# Shaping a minibinder for a Chryseobacterium DUF4825 domain-containing protein

Target, the DUF4825 protein: MALINCDKTKEMKGKLFPARPYEDAQIDKFYWSDNGWDYTMIPLLKPYQLTKLQGKEEWMLNTSASKNEISDATPIESISVNTIYIYGIQGERLNFENTEMNPKVYFLINTKDLNVIFFDKESAFKAELKKLNLPETFLNPDEVFEQYKNDPVLPWFPDDIKKRLEEVKVGK

Starting binder, 79 residues: SKEGKKALIEAYDVLIPYLNKRDQKYVTDIYEDFVKSGDNDAAMGLAAAIFRKADRLDKDNESIIQKVYELIEKFLENL

Predicted starting complex, target first:
């Protein structure tokens, strides 16, 4: 059996996944900027990330990584990441039968217990944010990705990850 | 080119039987975008998806992995 040519494979990886600047930085793969021509992604709080497949305009949140949810959530219109929480808006979407528009809903993830809560009413969502002392400041995923694409370090990355990535940038 | 697209389609056909259902859906969704649009961005997306999933195959499938890599290389040479 012939061995795979490592130099050729490396060239193909460079063409197919040009936005993987941290693959060799010896950090958790979750933070590698694992973008490619097949999809773009924004890491949030592990294990949660936003993804957008090639050819699609909508961001998807992997809520199926939660203990209490089997489905992913799309389209994600807005997101906020604060301490251990991820929260925001899942936009209007067609129901399973494509017969009517389901209204937008609000979501809140506690990443310590991997539990997601959905709210039908904005007032209930805001009350929960107030109870948890969470700001009502939301980000547009497209804008977050543009910043991430240019400098693949995000404000909510763990301090040890940020420190390691800064060392890689300055050659330490 | 038509030669690059043929190689890409063959890579898809070779790979799909070796993937679990979730990975089959992932690659197939991107394949359908490629079939619909036919543009180079969609072709690059499909090539990347195929490469990513082939790279994750068990090493017992080395001959399949090698075949897929050769077809992706052919696609990239014939853009």
């Amino acid at each position: 059996m012939a061995l795979i040519n490592c130099d050729k494979t490396k060239e193909m990886k460079g063409k197919l996944f040009p936005a993987r600047p941290y693959e060799d930085a010896q950090i958790d793969k979750f933070y590698w900027s694992d973008n490619g021509w097949d999809y773009t992604m924004i890491p949030l709080l592990k294990p949660y990330q936003l993804t957008k497949l090639q050819g699609k305009e909508e961001w998807m949140l992997n809520t199926s990584a939660s203990k209490n949810e089997i489905s992913d959530a799309t389209p994600i219109e807005s997101i906020s990441v604060n301490t251990i929480y991820i929260y925001g808006i899942q936009g209007e979407r067609l129901n399973f039968e494509n017969t009517e528009m389901n209204p937008k809903v609000y979501f809140l993830i506690n990443t310590k217990d991997l539990n997601v809560i959905f709210f039908d009413k904005e007032s209930a969502f805001k009350a929960e944010l107030k109870k948890l002392n969470l700001p009502e400041t939301f980000l547009n995923p497209d804008e977050v990705f543009e910043q991430y694409k240019n400098d693949p370090v995000l404000p909510w990355f763990p301090d040890d990850i940020k420190k390691r990535l800064e060392e890689v940038k300055v050659g330490k | 080119s038509k030669e690059g697209k043929k190689a890409l389609i063959e890579a898809y056909d070779v790979l799909i039987p070796y993937l679990n259902k979730r990975d089959q859906k992932y690659v197939t969704d991107i394949y359908e975008d490629f079939v619909k649009s036919g543009d180079n961005d969609a072709a690059m997306g499909l090539a990347a998806a195929i490469f990513r999933k082939a790279d994750r195959l068990d090493k017992d499938n080395e001959s399949i992995i090698q075949k897929v890599y050769e077809l992706i290389e052919k696609f990239l040479e014939n853009l």

The site on the target runs from a helical face bearing Lys8, Met12 and Leu16, past Phe17, to a loop carrying Asp34, Trp37 and Asp38, and on to the strand residues Tyr39 and Leu53. The binder meets it with helices 2, 3 and 4.

All structures and outcomes here are computed, not measured in an assay. Each mutant is built on and compared with the incumbent, the best design so far. Swapped residues are always the binder's, and the residues they touch are the target's.

## Helix 3 and the acidic loop

Q: In helix 3, Arg52 forms salt bridges with Asp34 and Asp38, and Ala49 rests on Asp38. Asp33 grazes Gln54, while Ser63 has no steady partner. Is D33Y+A49N+R52K+S63E predicted to bind more strongly or more weakly?

A: Far more weakly, with no reliable placement on the target. Lysine keeps the charge but may fail to span both aspartates as arginine does, though the other swaps could also be responsible.

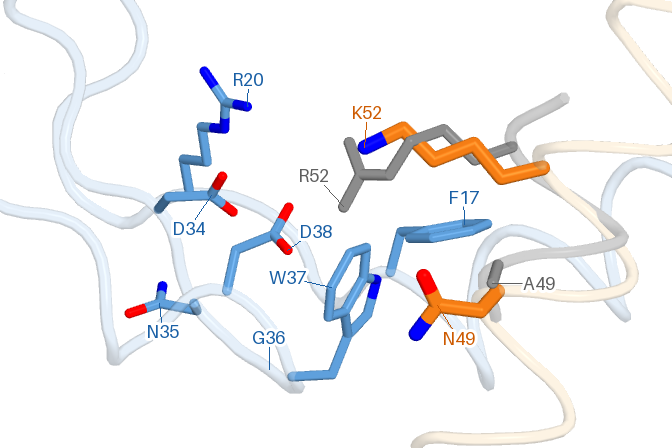
R52K and A49N near target Asp34 and Asp38, with old side chains gray, new ones orange and target residues blue. The close-ups each come from a single predicted structure, whose polar contacts are dashed; the discussion ignores those that don't recur across predictions.

Q: Arg52 also lies against Phe17 and Tyr39. Asp55, Glu62 and Glu77 only brush Lys13, Met1 and Lys8, respectively. Does R52L+D55N+E62D+E77I improve, impair or maintain predicted binding?

A: It likely impairs it severely, and no dependable pose emerges. Leucine cannot form salt bridges, making R52L the leading suspect.

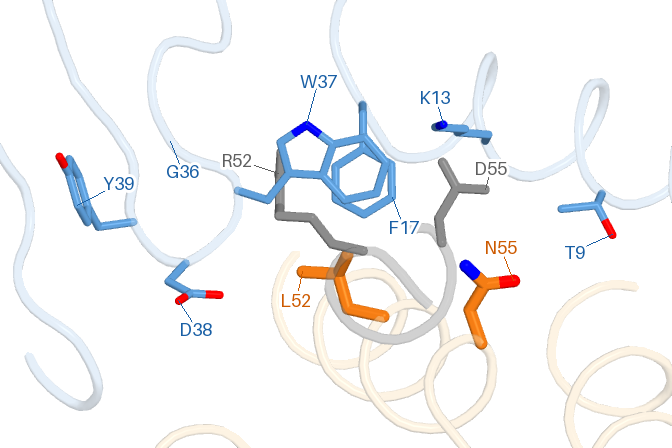
R52L and D55N near target Lys13, Phe17 and Asp38.

## Helices 3 and 4 along the target's helical face

Q: Ala49 touches Asp38, and Glu73 in helix 4 pairs with Lys8. Is A49S+E73D expected to increase affinity?

A: No, little change is expected. Ser49 still meets Asp38, and Asp73 keeps the salt bridge while touching Ile4 and Met12. Preserving small size at one position and charge at the other seems sufficient.

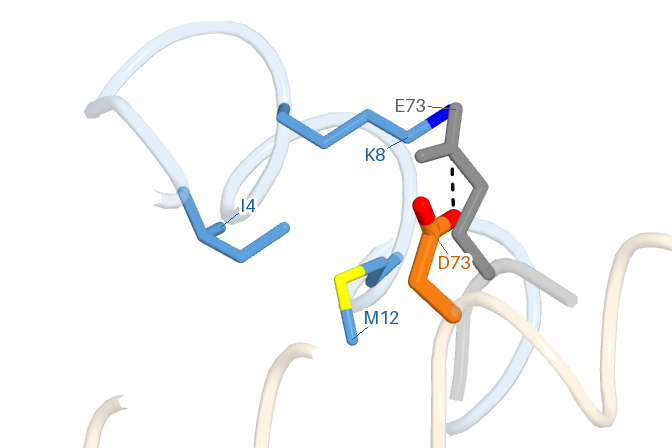
E73D beside target Ile4, Lys8 and Met12.

Q: Ala48 in helix 3 nestles among Leu16, Phe17, Trp37 and Asp38, and Glu73 pairs with Lys8. Does A48E+E73R send predicted binding up, down or leave it flat?

A: Sharply down, leaving the pose uncertain. Glu48 would push a charge into a tight, largely hydrophobic spot beside an aspartate, and Arg73 would face a like charge. Both may contribute.

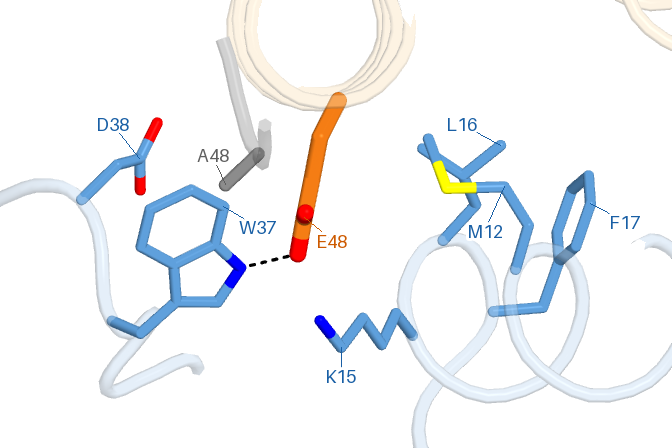
A48E among target Leu16, Phe17, Trp37 and Asp38.

Q: Phe51 in helix 3 covers Thr9, Met12, Lys13, Leu16 and Phe17. In helix 4, Ile72 meets Met12, Gln66 skims Leu3 and Ile4, and Ser63 is free. Is F51V+S63E+Q66E+I72L a stronger or weaker binder in the prediction?

A: Neither, it is about on par. Val51 keeps those partners except Thr9, while Leu72 only grazes Met12. Binder Glu73 loses its salt bridge, but Asp55 gains one with target Lys13. Position 51 apparently does not need a ring.

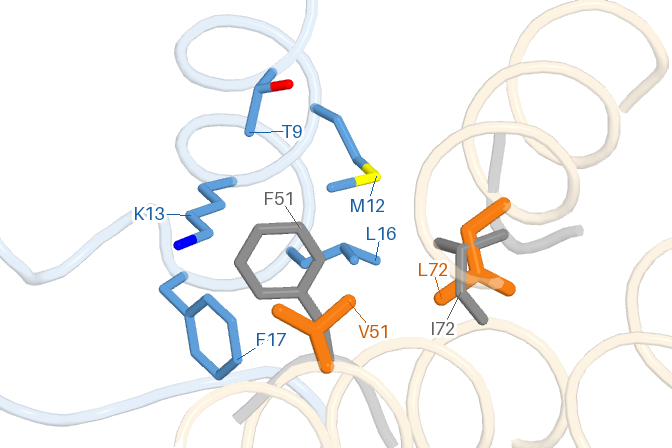
F51V and I72L near target Met12, Leu16 and Phe17.

Q: Tyr69 and Ile72 in helix 4 both press on Met12. Does Y69S+I72E improve, impair or maintain predicted binding?

A: It likely impairs it greatly, and the binder finds no settled position. A small polar group and an acid probably make poor cover for the greasy methionine.

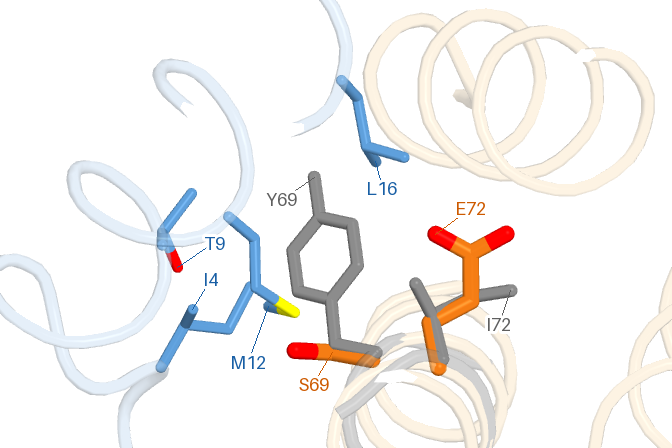
Y69S and I72E near target Met12, overlaid on the incumbent's pose.

## Helix 2 and the middle of the site

Q: Tyr26 in helix 2 hydrogen-bonds to Asp38 and leans on Leu53, while Arg52 bridges the two aspartates. Is Y26Q+R52L expected to raise affinity?

A: No, a large decrease is expected, with no trustworthy pose. Both swaps disturb partners of target Asp38, and the recurrence of R52L again points toward the arginine.

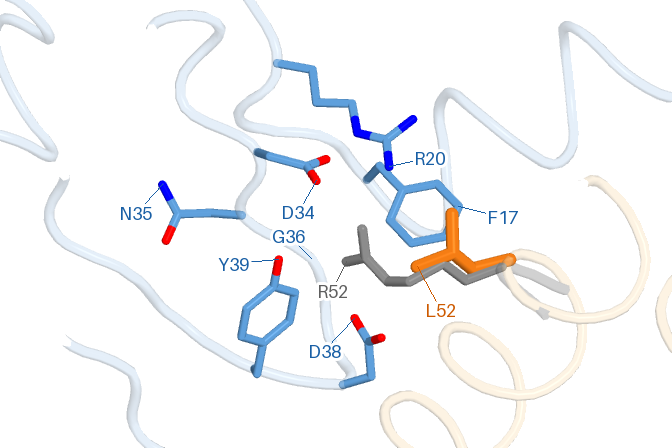
R52L near target Asp34, Asp38 and Tyr39, overlaid on the incumbent's pose.

Q: Ile30 in helix 2 touches Asp38 and Leu53, and Asp41 in helix 3 lies on Trp37. Glu62 and Glu77 make only glancing contacts. Is predicted binding up, down or flat with I30V+D41N+E62R+E77Q?

A: Flat. Val30 keeps only Leu53, Asn41 stays on Trp37, and Arg62 and Gln77 have no steady partners. Similar shapes seem to preserve enough packing, with no need for an acid at 41.

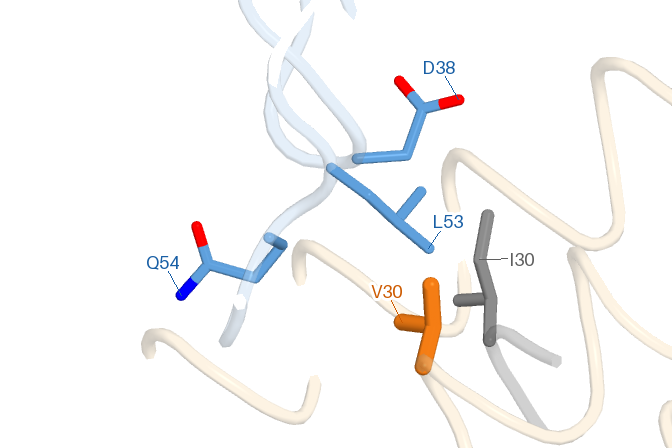
I30V beside target Asp38, Leu53 and Gln54.

Q: Ala47 skims Leu16, Phe51 spans the hydrophobic patch, and Ile72 and Leu76 sit on Met12. Is A47V+F51N+I72V+L76I predicted to be stronger or weaker?

A: Much weaker, without a reliable pose. Since valine is tolerated at 51, asparagine's polarity is a likelier problem than its size, although repacking around target Met12 could also matter.

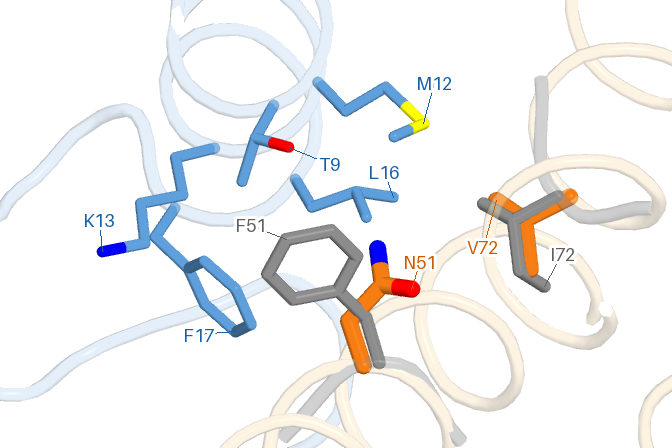
F51N and I72V near target Met12 and Leu16, overlaid on the incumbent's pose.

Q: Tyr26 contacts Asp38 and Leu53, and Glu73 pairs with Lys8. Does Y26S+E73R improve, impair or maintain predicted binding?

A: It likely impairs it. Ser26 loses steady contact, and Arg73 lies against Lys8 and Met12 with no salt bridge. Either loss could explain the drop. The pose survives E73R here, suggesting that A48E contributes to the steeper fall of A48E+E73R.

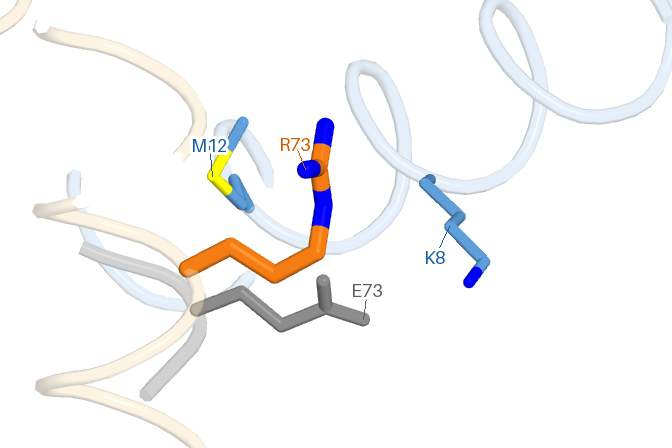
E73R beside target Lys8 and Met12.

Q: Gly45 in helix 3 lightly touches Trp37, Asp38 and Gln54, while Lys74 in helix 4 has no steady contact. Is G45A+K74Q expected to increase affinity?

A: No, a steep decrease is expected, and the placement becomes unreliable. Even a methyl group at 45 may crowd the target's loop, though K74Q is not tested separately.

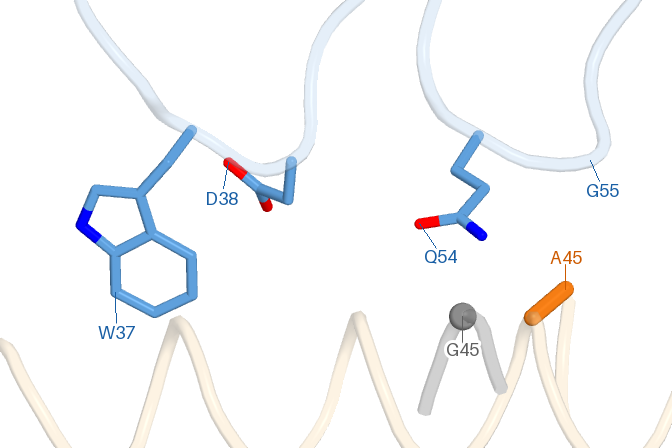
G45A near target Trp37, Asp38 and Gln54.

Q: Asp33 in helix 2 brushes Gln54 and Gly55, and Phe51 covers the patch around Leu16. Up, down or flat: what is predicted for D33H+F51Y?

A: Flat. His33 settles against Gln54 and Gly55, and Tyr51 retains every partner but Thr9. The ring probably supplies enough nonpolar surface despite its hydroxyl.

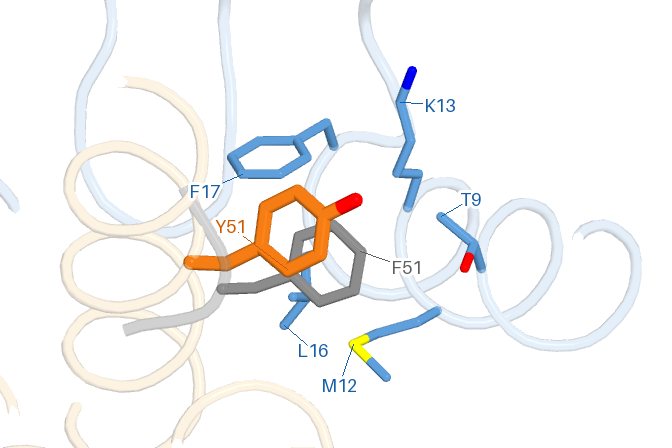
F51Y against target Met12, Lys13, Leu16 and Phe17.

Q: Tyr26 engages Asp38 and Leu53, whereas Arg56 in helix 3 has no steady partner. Is Y26L+R56S a stronger or weaker predicted binder?

A: Stronger, and it becomes the incumbent, carrying both swaps forward. Leu26 keeps Leu53 but gives up the hydrogen bond, Ser56 makes no steady contact, and binder Ile30 and Ala49 loosen from target Asp38. These contacts do not explain the gain, but the hydrogen bond appears dispensable.

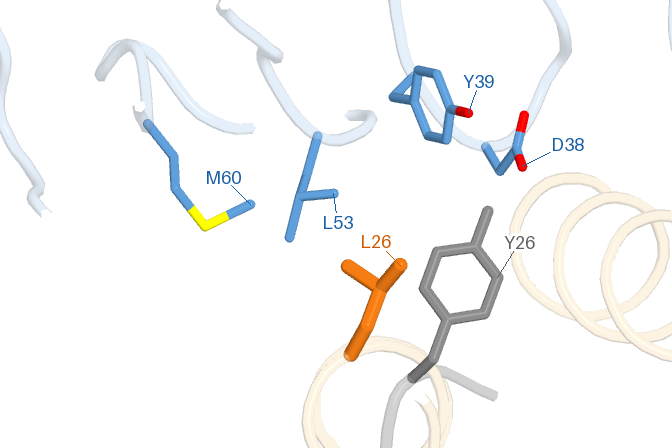
Y26L near target Asp38, Tyr39 and Leu53.

## The center and the flanking loops

Q: Ala48 fills its niche by Trp37, Arg52 adds a hydrogen bond to Tyr39 to its salt bridges, and Ile72 meets Met12. Asn20, in a loop, is free. Does N20E+A48V+R52Y+I72T improve, impair or maintain predicted binding?

A: It likely impairs it badly, with no convincing pose. Crowding at 48, lost charge at 52 and added polarity at 72 are all plausible causes.

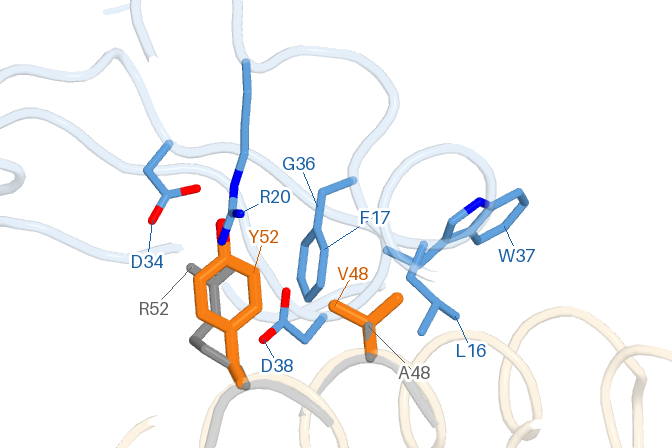
R52Y and A48V near target Phe17, Trp37 and Asp38, overlaid on the incumbent's pose.

Q: Leu26 rests on target Leu53 and Tyr69 on Met12. The binder's Lys53 and Glu77 lack steady contacts. Is L26Y+K53M+Y69F+E77H expected to increase affinity?

A: Yes, an increase is expected, and this mutant becomes the incumbent with all four swaps. Tyr26 regains its hydrogen bond to Asp38 and touches Tyr39 as well as Leu53. Phe69 reaches Ile4 as well as Met12, while Met53 and His77 stay free. Broader hydrophobic packing may help, but no swap can be credited alone.

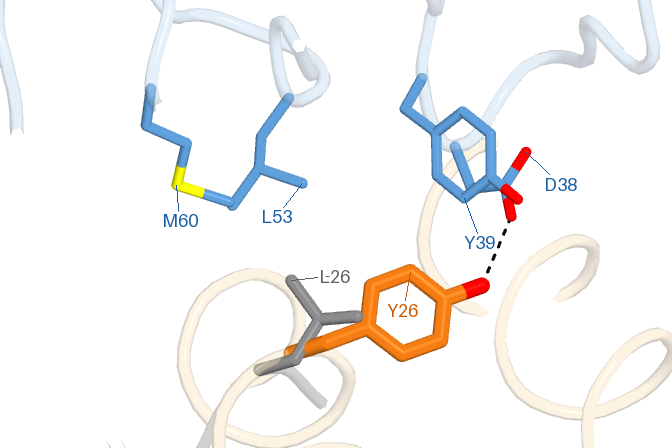
L26Y near target Asp38, Tyr39 and Leu53.

Q: Arg22 in helix 2 now hydrogen-bonds to the backbone of Ser64, Ser66 and Lys67. Ala49 grazes Asp38, Arg52 holds both aspartates, and Glu73 pairs with Lys8. Is predicted binding up, down or flat for R22Y+A49G+R52G+E73Y?

A: Far down. The binder shifts, with Tyr22 landing on Phe96 and both glycines just skimming Trp37. Tyr73 lies on Ile4, Lys8 and Met12. Removing polar anchors across the site probably lets the binder slide.

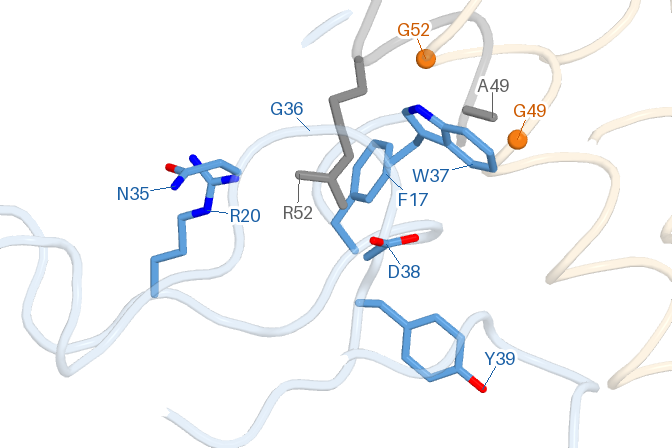
R52G and A49G near target Phe17, Trp37 and Asp38.

Q: Asn20 now touches Lys67, and Arg52 binds Asp34, Asp38 and Tyr39. Is N20L+R52Q predicted to be stronger or weaker?

A: Much weaker, with no dependable pose. Glutamine can donate hydrogen bonds but lacks arginine's charge and reach, which likely matters here, though N20L may share the cost.

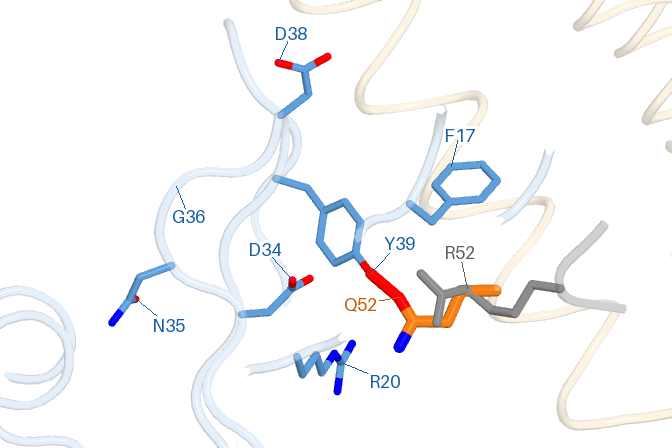
R52Q near target Asp34, Asp38 and Tyr39.

Q: Lys21 in helix 2 brushes the Lys67 loop, Ala42 in helix 3 skims Gln54, and Gly45 lies close to Trp37. Phe69 covers Ile4 and Met12. Does K21Y+A42T+G45N+F69L improve, impair or maintain predicted binding?

A: It likely impairs it heavily. Tyr21 and Thr42 have no steady partners, Leu69 keeps both of its contacts, and Asn45 presses on Trp37 and Gln54. Binder Lys25 and Ile30 lose target Ile70 and Asp38, respectively. As with G45A, a side chain at 45 may wedge the surfaces apart.

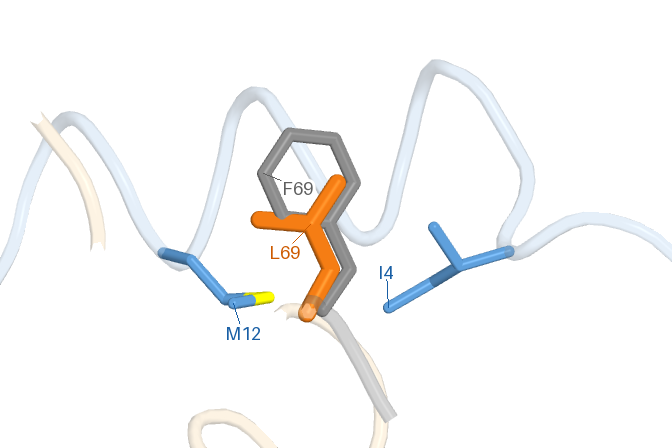
F69L beside target Ile4 and Met12.

## What this target wants

The best design is the L26Y+K53M+Y69F+E77H mutant, which differs from the start by K53M+R56S+Y69F+E77H. It is predicted to bind far better than the start, with a confidently modelled interface.

Final binder: SKEGKKALIEAYDVLIPYLNKRDQKYVTDIYEDFVKSGDNDAAMGLAAAIFRMADSLDKDNESIIQKVFELIEKFLHNL

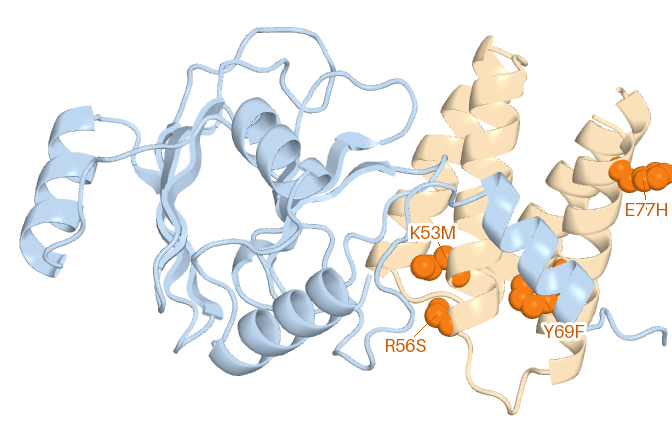
The final complex, with the target pale blue, the binder pale orange and side chains that differ from the start as orange spheres.

The predictions favor arginine at binder position 52, facing target Asp34, Asp38 and Tyr39. Every mutant that replaces it fares far worse, although each carries other swaps. They also favor Gly45 and Ala48, where the target's Trp37 loop seems to leave little room, and a small residue at 49.

Against the target's Met12 and Leu16, they favor nonpolar surface: phenylalanine, tyrosine or valine at 51, an aromatic ring at 69, isoleucine or leucine at 72, and the original leucine at 76. Tyrosine or leucine at 26 and isoleucine or valine at 30 suit target Leu53. At the edges, an acid at 73 complements target Lys8, and the best design's Arg22 holds the backbone of the target's Ser64 loop.

The changes to avoid, by these predictions, are losing Arg52, adding bulk at 45 or 48, and putting small polar or charged side chains on the hydrophobic patches.